Researcher: The target is the GreA/GreB C-terminal domain-containing transcription elongation factor of Paenibacillus montanisoli, with this sequence: MCFMISIEKIWEFTIIVSNINETTLHSTVLIGSRVKLRYEDDDSCESYTVVFPNEAQPELNRISFLSPIGRKLLLSKVMQSHELDIPLGVIKINIEGIQFGG

The starting design is a 91-residue minibinder: MKSKRELLKEAFKKMGIKDEKVQEILVDFFEKVDSLEKASELKKEIIEKLFKVVWEDIKKENPNITEEEVKEKIKNKINFIVSLYLLANLQ

The two are predicted to dock like this:
């Protein structure tokens, strides 16, 4: 994931900052968000926190935004669905809830 | 007309970050970061620099707050800022 510093991208950043609201913070997966997922095959749920790579702790469900799951989750919306490729096949997940900051 | 630094400071002001020392630290961070991997490497250093600037003011307003709680708040702020910039990179 590129972090490009250009006048154009900084200008877009100022626009996003000007338009951000509480609804967006609670409906979009950001770095630091805790994400509740539902697995469609058995209706089980898991919660993950999306973090920086060097802060990942898989045993505590803190996953890097560069991991396969993290890449799909970052910037996703609440109620969005994804298909995950795992060794045993493909599973479908639904984002049921997003909490920023913790 | 406006430089990258000036535009960044305007964005930080709109986020409620009005302290000039805090703004300069954040601008310097953005100027050093060319990848999310680099942002991860510098994150601890930036948290410590920001802590030194804000600690006295925050403790004055919140006498029972701990250093760990303040650093966690700073960490969350950095996460938020980086996330919003990533959104801009998608546009």
């Amino acid at each position: 994931m590129c972090f490009m510093i250009s006048i154009e991208k900084i200008w877009e950043f100022t626009i996003i900052v000007s338009n951000i609201n509480e609804t967006t913070l609670h409906s979009t997966v950001l770095i630091g968000s805790r994400v509740k997922l539902r697995y469609e095959d058995d209706d089980s749920c898991e919660s993950y926190t999306v973090v920086f790579p060097n802060e990942a702790q898989p045993e505590l469900n803190r996953i890097s935004f560069l991991s396969p799951i993290g890449r799909k989750l970052l910037l996703s919306k609440v109620m969005q669905s994804h298909e995950l490729d795992i060794p045993l096949g493909v599973i479908k997940i639904n984002i049921e809830g997003i909490q920023f900051g913790g | 007309m406006k430089s990258k630094r000036e535009l960044l400071k305007e964005a930080f002001k709109k986020m409620g970050i009005k302290d000039e020392k805090v703004q300069e630290i954040l601008v310097d961070f953005f100027e050093k970061v060319d990848s999310l991997e680099k942002a991860s490497e510098l994150k601890k250093e930036i948290i410590e620099k920001l802590f030194k600037v804000v600690w006295e003011d925050i403790k004055k307003e919140n006498p029972n707050i701990t250093e760990e709680e303040v650093k966690e708040k700073i960490k969350n702020k950095i996460n938020f800022i980086v996330s919003l910039y990533l959104l801009a990179n998608l546009q």

Where do they meet?

Modeller: Binder helices 1 and 4 lie against a target helix bearing Ile7, Ile10 and Phe13. Helix 4 also reaches the target's Ile31 and Leu75, while helix 3 meets its Met1, Phe3, Phe52 and Glu55. All structures and binding changes here are computed, with no measurement to confirm them.

Researcher: What do L7E and L8W do in the first round?

Modeller: The variant is predicted to bind worse. Both helix 1 leucines touch target Ile10, with Leu7 also against Ile7 and Leu8 against Phe13. Charge or bulk may suit this greasy patch poorly, but the variant cannot be placed reliably.

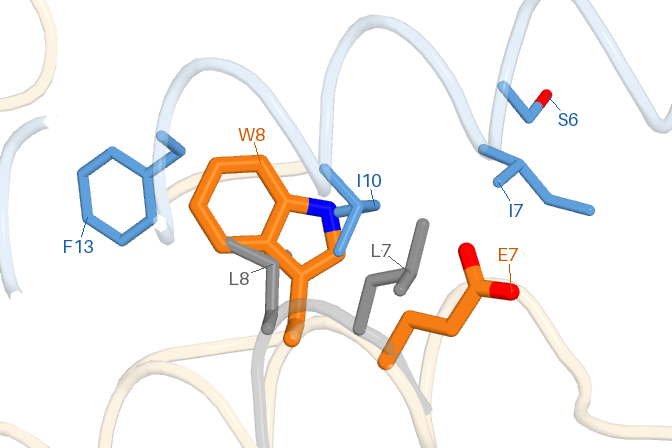
L7E and L8W beside target Ile7, Ile10 and Phe13, with old side chains gray, new ones orange and target residues blue. Only one of the repeated predictions is pictured each time, with dashes for its possible hydrogen bonds; the text goes by what most predictions agree on, which may be fewer bonds.

Researcher: And K14L with L86F?

Modeller: The modelled interaction gets weaker. Binder Lys14 only grazes the target helix, while Leu86 in helix 4 rests on target Met1. The new arrangement is uncertain, and neither mutation can be singled out.

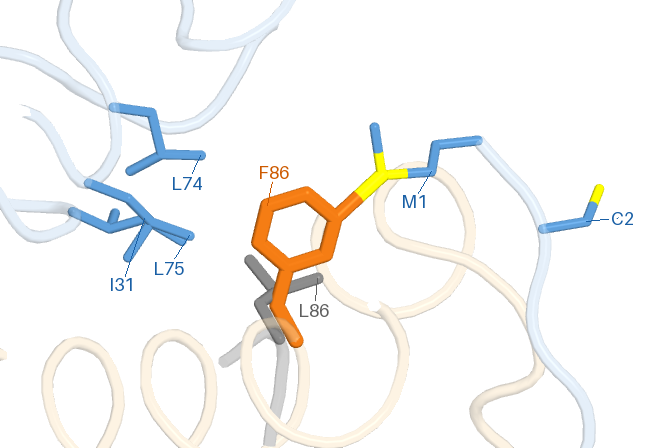
L86F near target Met1, Ile31 and Leu74.

Researcher: What about S3W?

Modeller: It is predicted to diminish binding. Ser3, in the binder's opening loop, merely brushes target Ile7, and the tryptophan's placement is unclear, so the contacts offer no explanation.

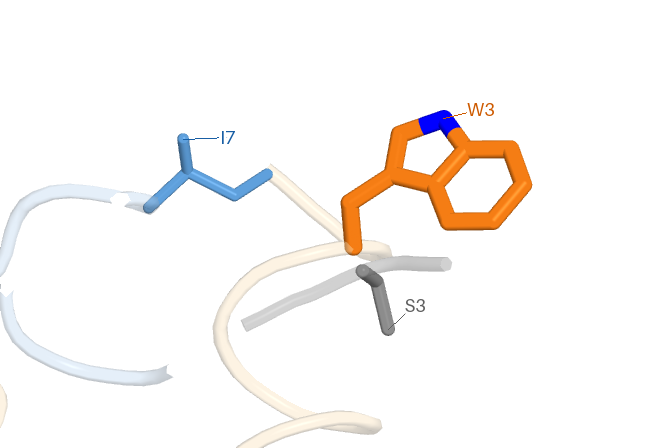
S3W beside target Ile7.

Researcher: How do K4R and L86R fare?

Modeller: They give a poorer predicted binder with no dependable geometry. Binder Lys4 hydrogen-bonds to the backbone of target Ile5. Arginine might disturb that bond, or bring unwelcome charge where binder Leu86 meets target Met1.

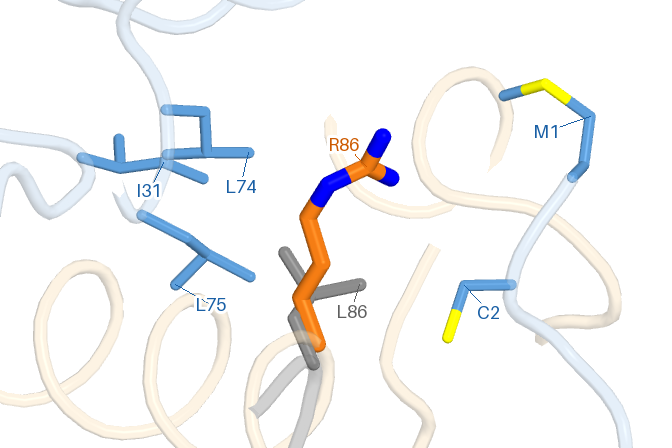
L86R near target Met1, Leu74 and Leu75.

Researcher: And S35F with L36V?

Modeller: This pair is predicted to bind worse, and its contacts are unresolved. Binder loop residue Ser35 skims target Phe3, whereas Leu36 in helix 3 nestles among target Met1, Phe3 and Phe65. Valine may be too short there, though the added phenylalanine could also be responsible.

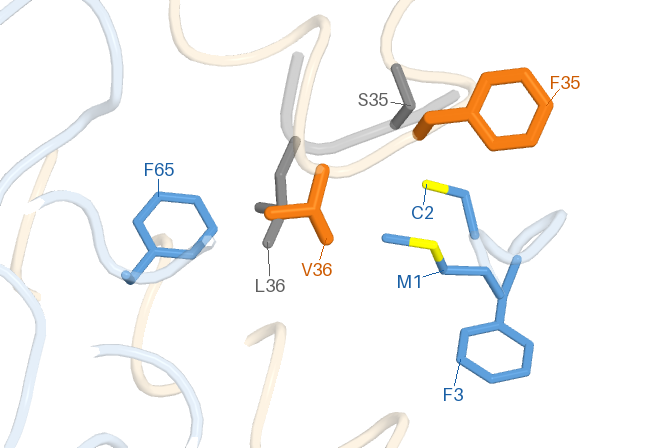
S35F and L36V near target Met1, Phe3 and Phe65.

Researcher: What does E37V do?

Modeller: It weakens the modelled interaction. Glu37, in binder helix 3, lies against target Leu66. Valine is shorter, uncharged and less suited to helices, any of which might matter, but there is no trustworthy pose to judge from.

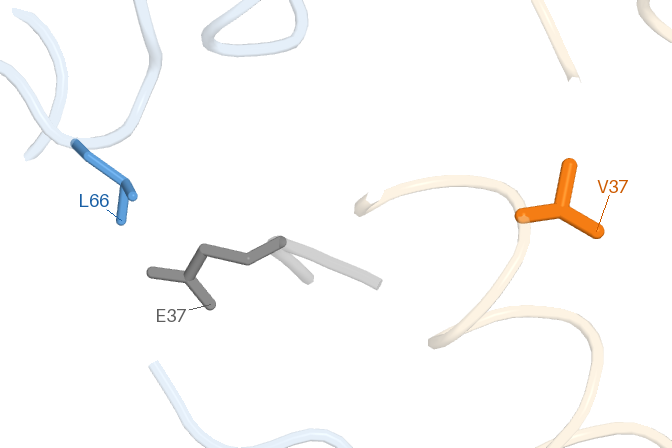
E37V laid onto the earlier design's pose, beside target Leu66.

Researcher: What happens with L7W?

Modeller: The result is a poorer predicted binder. Binder Leu7 fits against target Ile7 and Ile10. Where tryptophan would sit is uncertain, but the outcome suggests that shape matters here as well as hydrophobicity.

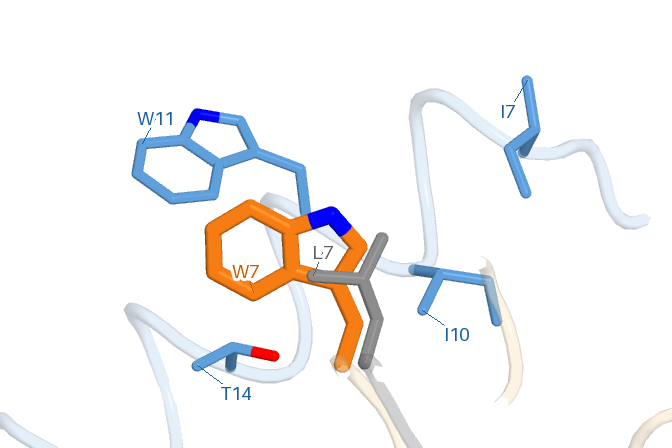
L7W near target Ile7, Ile10 and Trp11.

Researcher: And S40M?

Modeller: Predicted binding diminishes. Ser40 in binder helix 3 touches target Phe52, and its backbone hydrogen-bonds to target Asn54. Methionine may crowd this close approach, although its own contacts cannot be established.

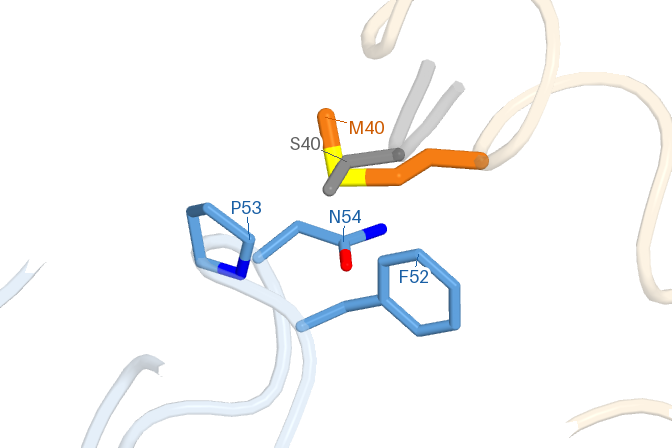
S40M beside target Phe52, Pro53 and Asn54.

Researcher: How does N89H compare?

Modeller: Predicted binding is about the same, so the parent sequence stays. Like Asn89 in binder helix 4, histidine hydrogen-bonds to the backbone of target Met4. It leans on target Phe3 and Lys9, but the backbone bond to Lys9 goes, as does binder Tyr85's contact with that lysine. Gains and losses may cancel.

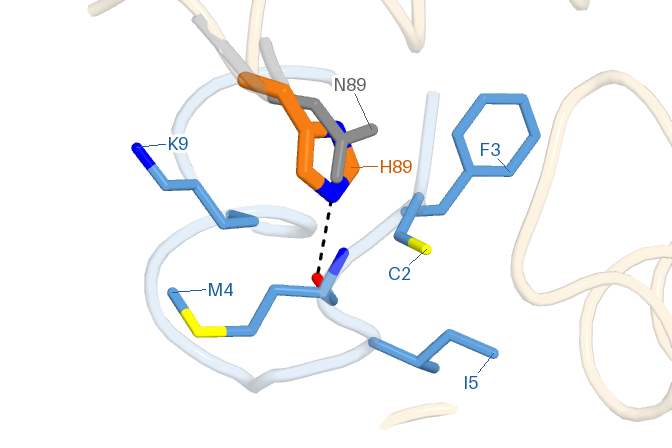
N89H near target Phe3, Met4 and Lys9.

Researcher: What about L87E?

Modeller: It is predicted to bind worse, with no clear docking arrangement. Leu87 in binder helix 4 contacts target Ile16 and Leu75, nonpolar partners that probably cannot compensate a carboxylate for losing its water.

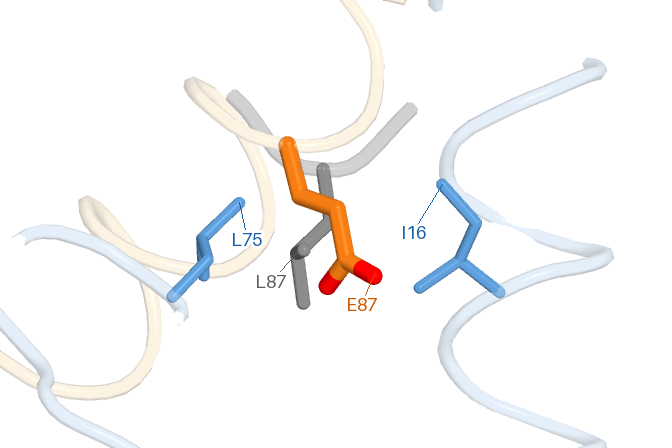
L87E beside target Ile16 and Leu75.

Researcher: And L7E alone?

Modeller: The modelled interaction gets weaker, so this mutation is unfavorable even without L8W. Its placement is unreliable, but together with L7W it suggests that target Ile7 and Ile10 prefer a medium-sized aliphatic partner.

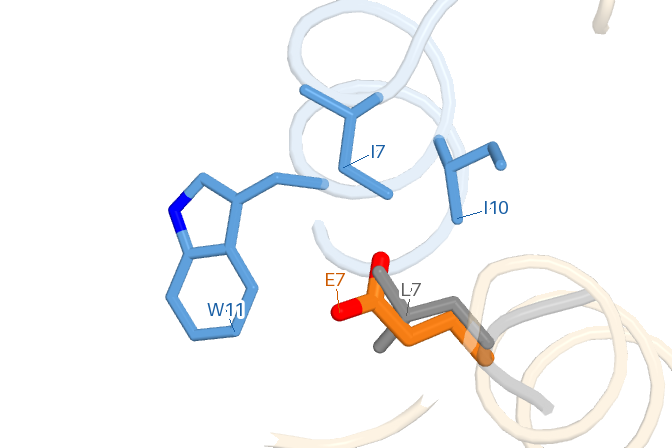
L7E near target Ile7, Ile10 and Trp11.

Researcher: What comes of K4I with L86I?

Modeller: Predicted binding is essentially unchanged, and neither is kept. Binder Ile4 touches target Ile5, Ser6 and Ile7 but lacks lysine's hydrogen bond. Binder Ile86 keeps target Met1 and adds Leu74, perhaps offsetting losses elsewhere, including binder Leu84's contact with target Ile20.

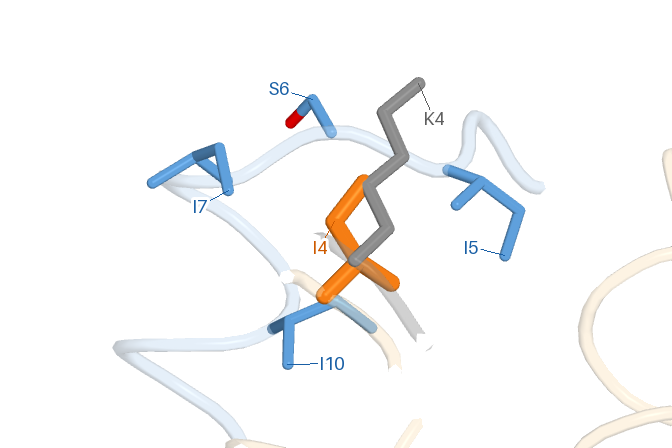
K4I beside target Ile5, Ser6, Ile7 and Ile10.

Researcher: And K2R with L87K?

Modeller: They make a poorer predicted binder whose pose is uncertain. Binder loop residue Lys2 hardly reaches target Ile7. As with L87E, charge beside target Ile16 and Leu75 is a plausible cause, though K2R may contribute.

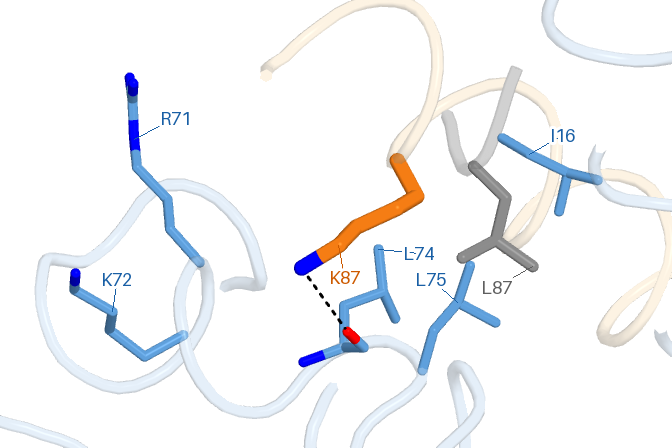
L87K near target Ile16, Arg71 and Leu75.

Researcher: How about K43L with A88Q?

Modeller: Together they are predicted to diminish binding. Leucine cannot keep the salt bridge from Lys43, in binder helix 3, to target Glu55. Glutamine may crowd the spot where Ala88 in helix 4 meets target Glu12 and Phe13. Either could matter, and the new contacts are unknown.

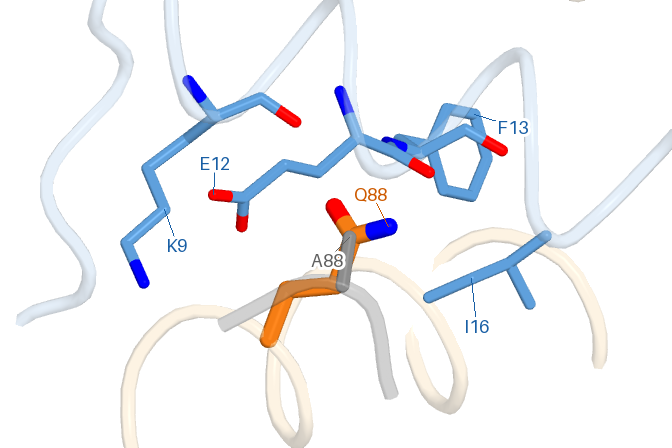
A88Q near target Lys9, Glu12 and Phe13.

Researcher: What does K43W do?

Modeller: It is predicted to boost binding greatly, and this variant becomes the parent sequence. Tryptophan gives up the salt bridge but lies against target Phe52, Asn54 and Glu55. Binder Lys75 now pairs with Glu55 and is no longer close to target Arg62, although binder Glu72 brings a like charge near Glu55. The broad ring probably covers this loop better than lysine, while Lys75 takes over the charge pairing.

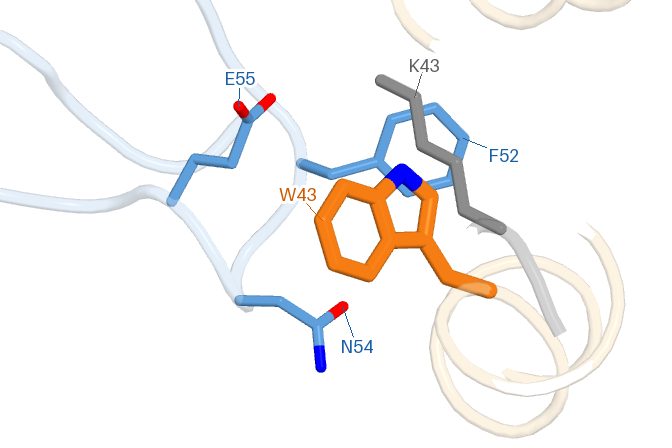
K43W beside target Phe52, Asn54 and Glu55.

Researcher: On that parent sequence, what about L36M and L90I?

Modeller: The variant is predicted to bind worse. Binder Met36 still meets target Met1, Phe3 and Phe65, and Ile90 in helix 4 still meets target Leu75. However, the parent's backbone hydrogen bond from Leu36 to target Met1 disappears, as does binder Asp34's contact with target Ile5. Those losses may explain the result, without isolating either mutation.

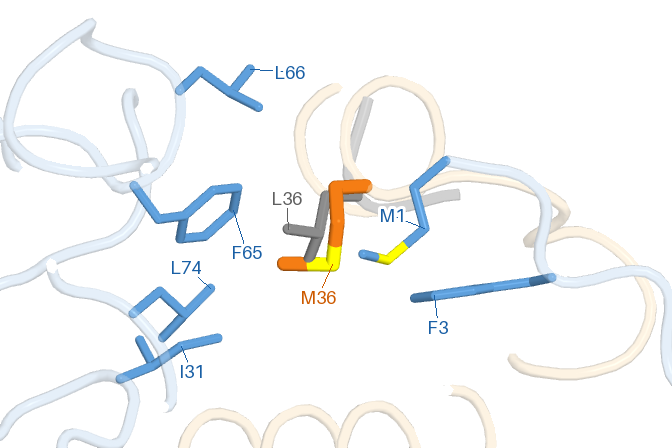
L36M near target Met1, Phe3 and Phe65.

Researcher: And K38E?

Modeller: The modelled interaction gets much weaker. Neither side chain at this helix 3 position steadily touches the target. Elsewhere, binder Leu7, Leu84 and Tyr85 lose target Ile7, Ile16 and Ile10 respectively, while binder Lys4 gains packing against Ile5. The charge reversal may act indirectly, but the contacts do not show how.

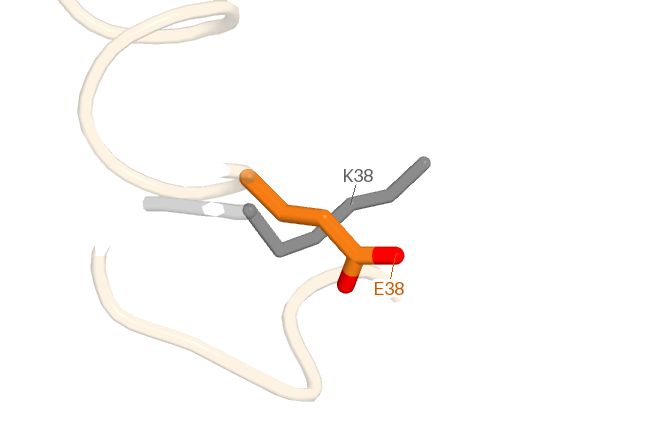
K38E, with no target residue close enough to be drawn.

Researcher: What do Y85M and L90Q do?

Modeller: They give a better predicted binder, and both are kept. In binder helix 4, Met85 retains target Phe3 and Phe13 and gains Ile5, giving up tyrosine's Ile10 contact and its hydrogen bond to the Met4 backbone. Binder Gln90 still touches target Leu75. Binder Ile81 now reaches target Phe13, while Asp34 loses target Ile5. Flexible methionine may let the helix settle better, but the credit belongs to the pair.

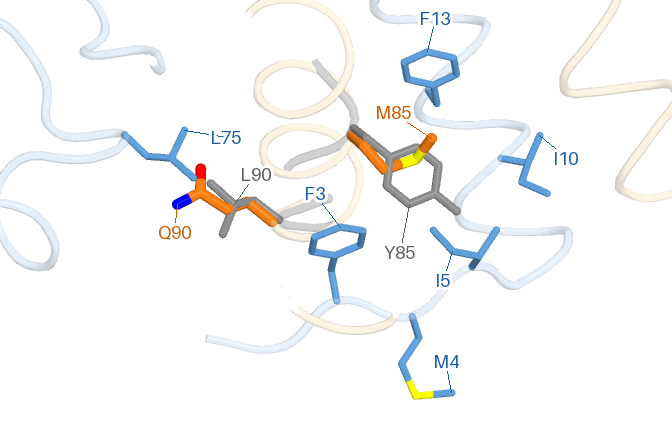
Y85M and L90Q near target Phe3, Ile5, Phe13 and Leu75.

Researcher: Which design is best overall?

Modeller: The one carrying K43W, Y85M and L90Q, which is predicted to bind far better than the starting design, with a confidently modelled interface: MKSKRELLKEAFKKMGIKDEKVQEILVDFFEKVDSLEKASELWKEIIEKLFKVVWEDIKKENPNITEEEVKEKIKNKINFIVSLMLLANQQ

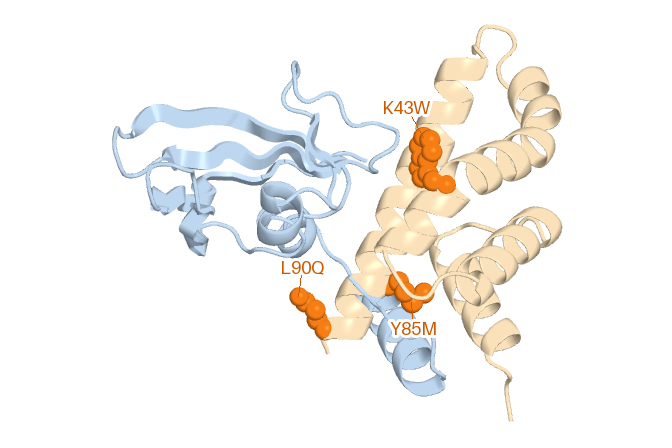
The whole final complex, with the target pale blue, the binder pale orange and side chains that differ from the start as orange spheres.

Researcher: What does this target want from a binder?

Modeller: The predictions favor a largely nonpolar face. Binder Leu7, Leu8, Phe12, Leu84 and Met85 cover the target helix around Ile10 and Phe13. Binder Leu36 sits among target Met1, Phe3 and Phe65, and Leu86 and Leu87 meet target Leu75. The clearest single gain comes from a large aromatic residue, Trp43, against the target's Phe52 loop. Flexible Met85 and polar Gln90 are favored together.

Polar contacts complete the modelled interface. Binder Lys75 and Glu37 form salt bridges with target Glu55 and Arg71 respectively, while binder Lys4, Ser83 and Asn89 hydrogen-bond to the target's backbone.

On the binder, the predictions argue against charge at 87, glutamate or tryptophan at 7, valine at 37, and bulky replacements for Ser3 or Ser40. They strongly favor lysine over glutamate at 38, even though that position makes no steady contact with the target.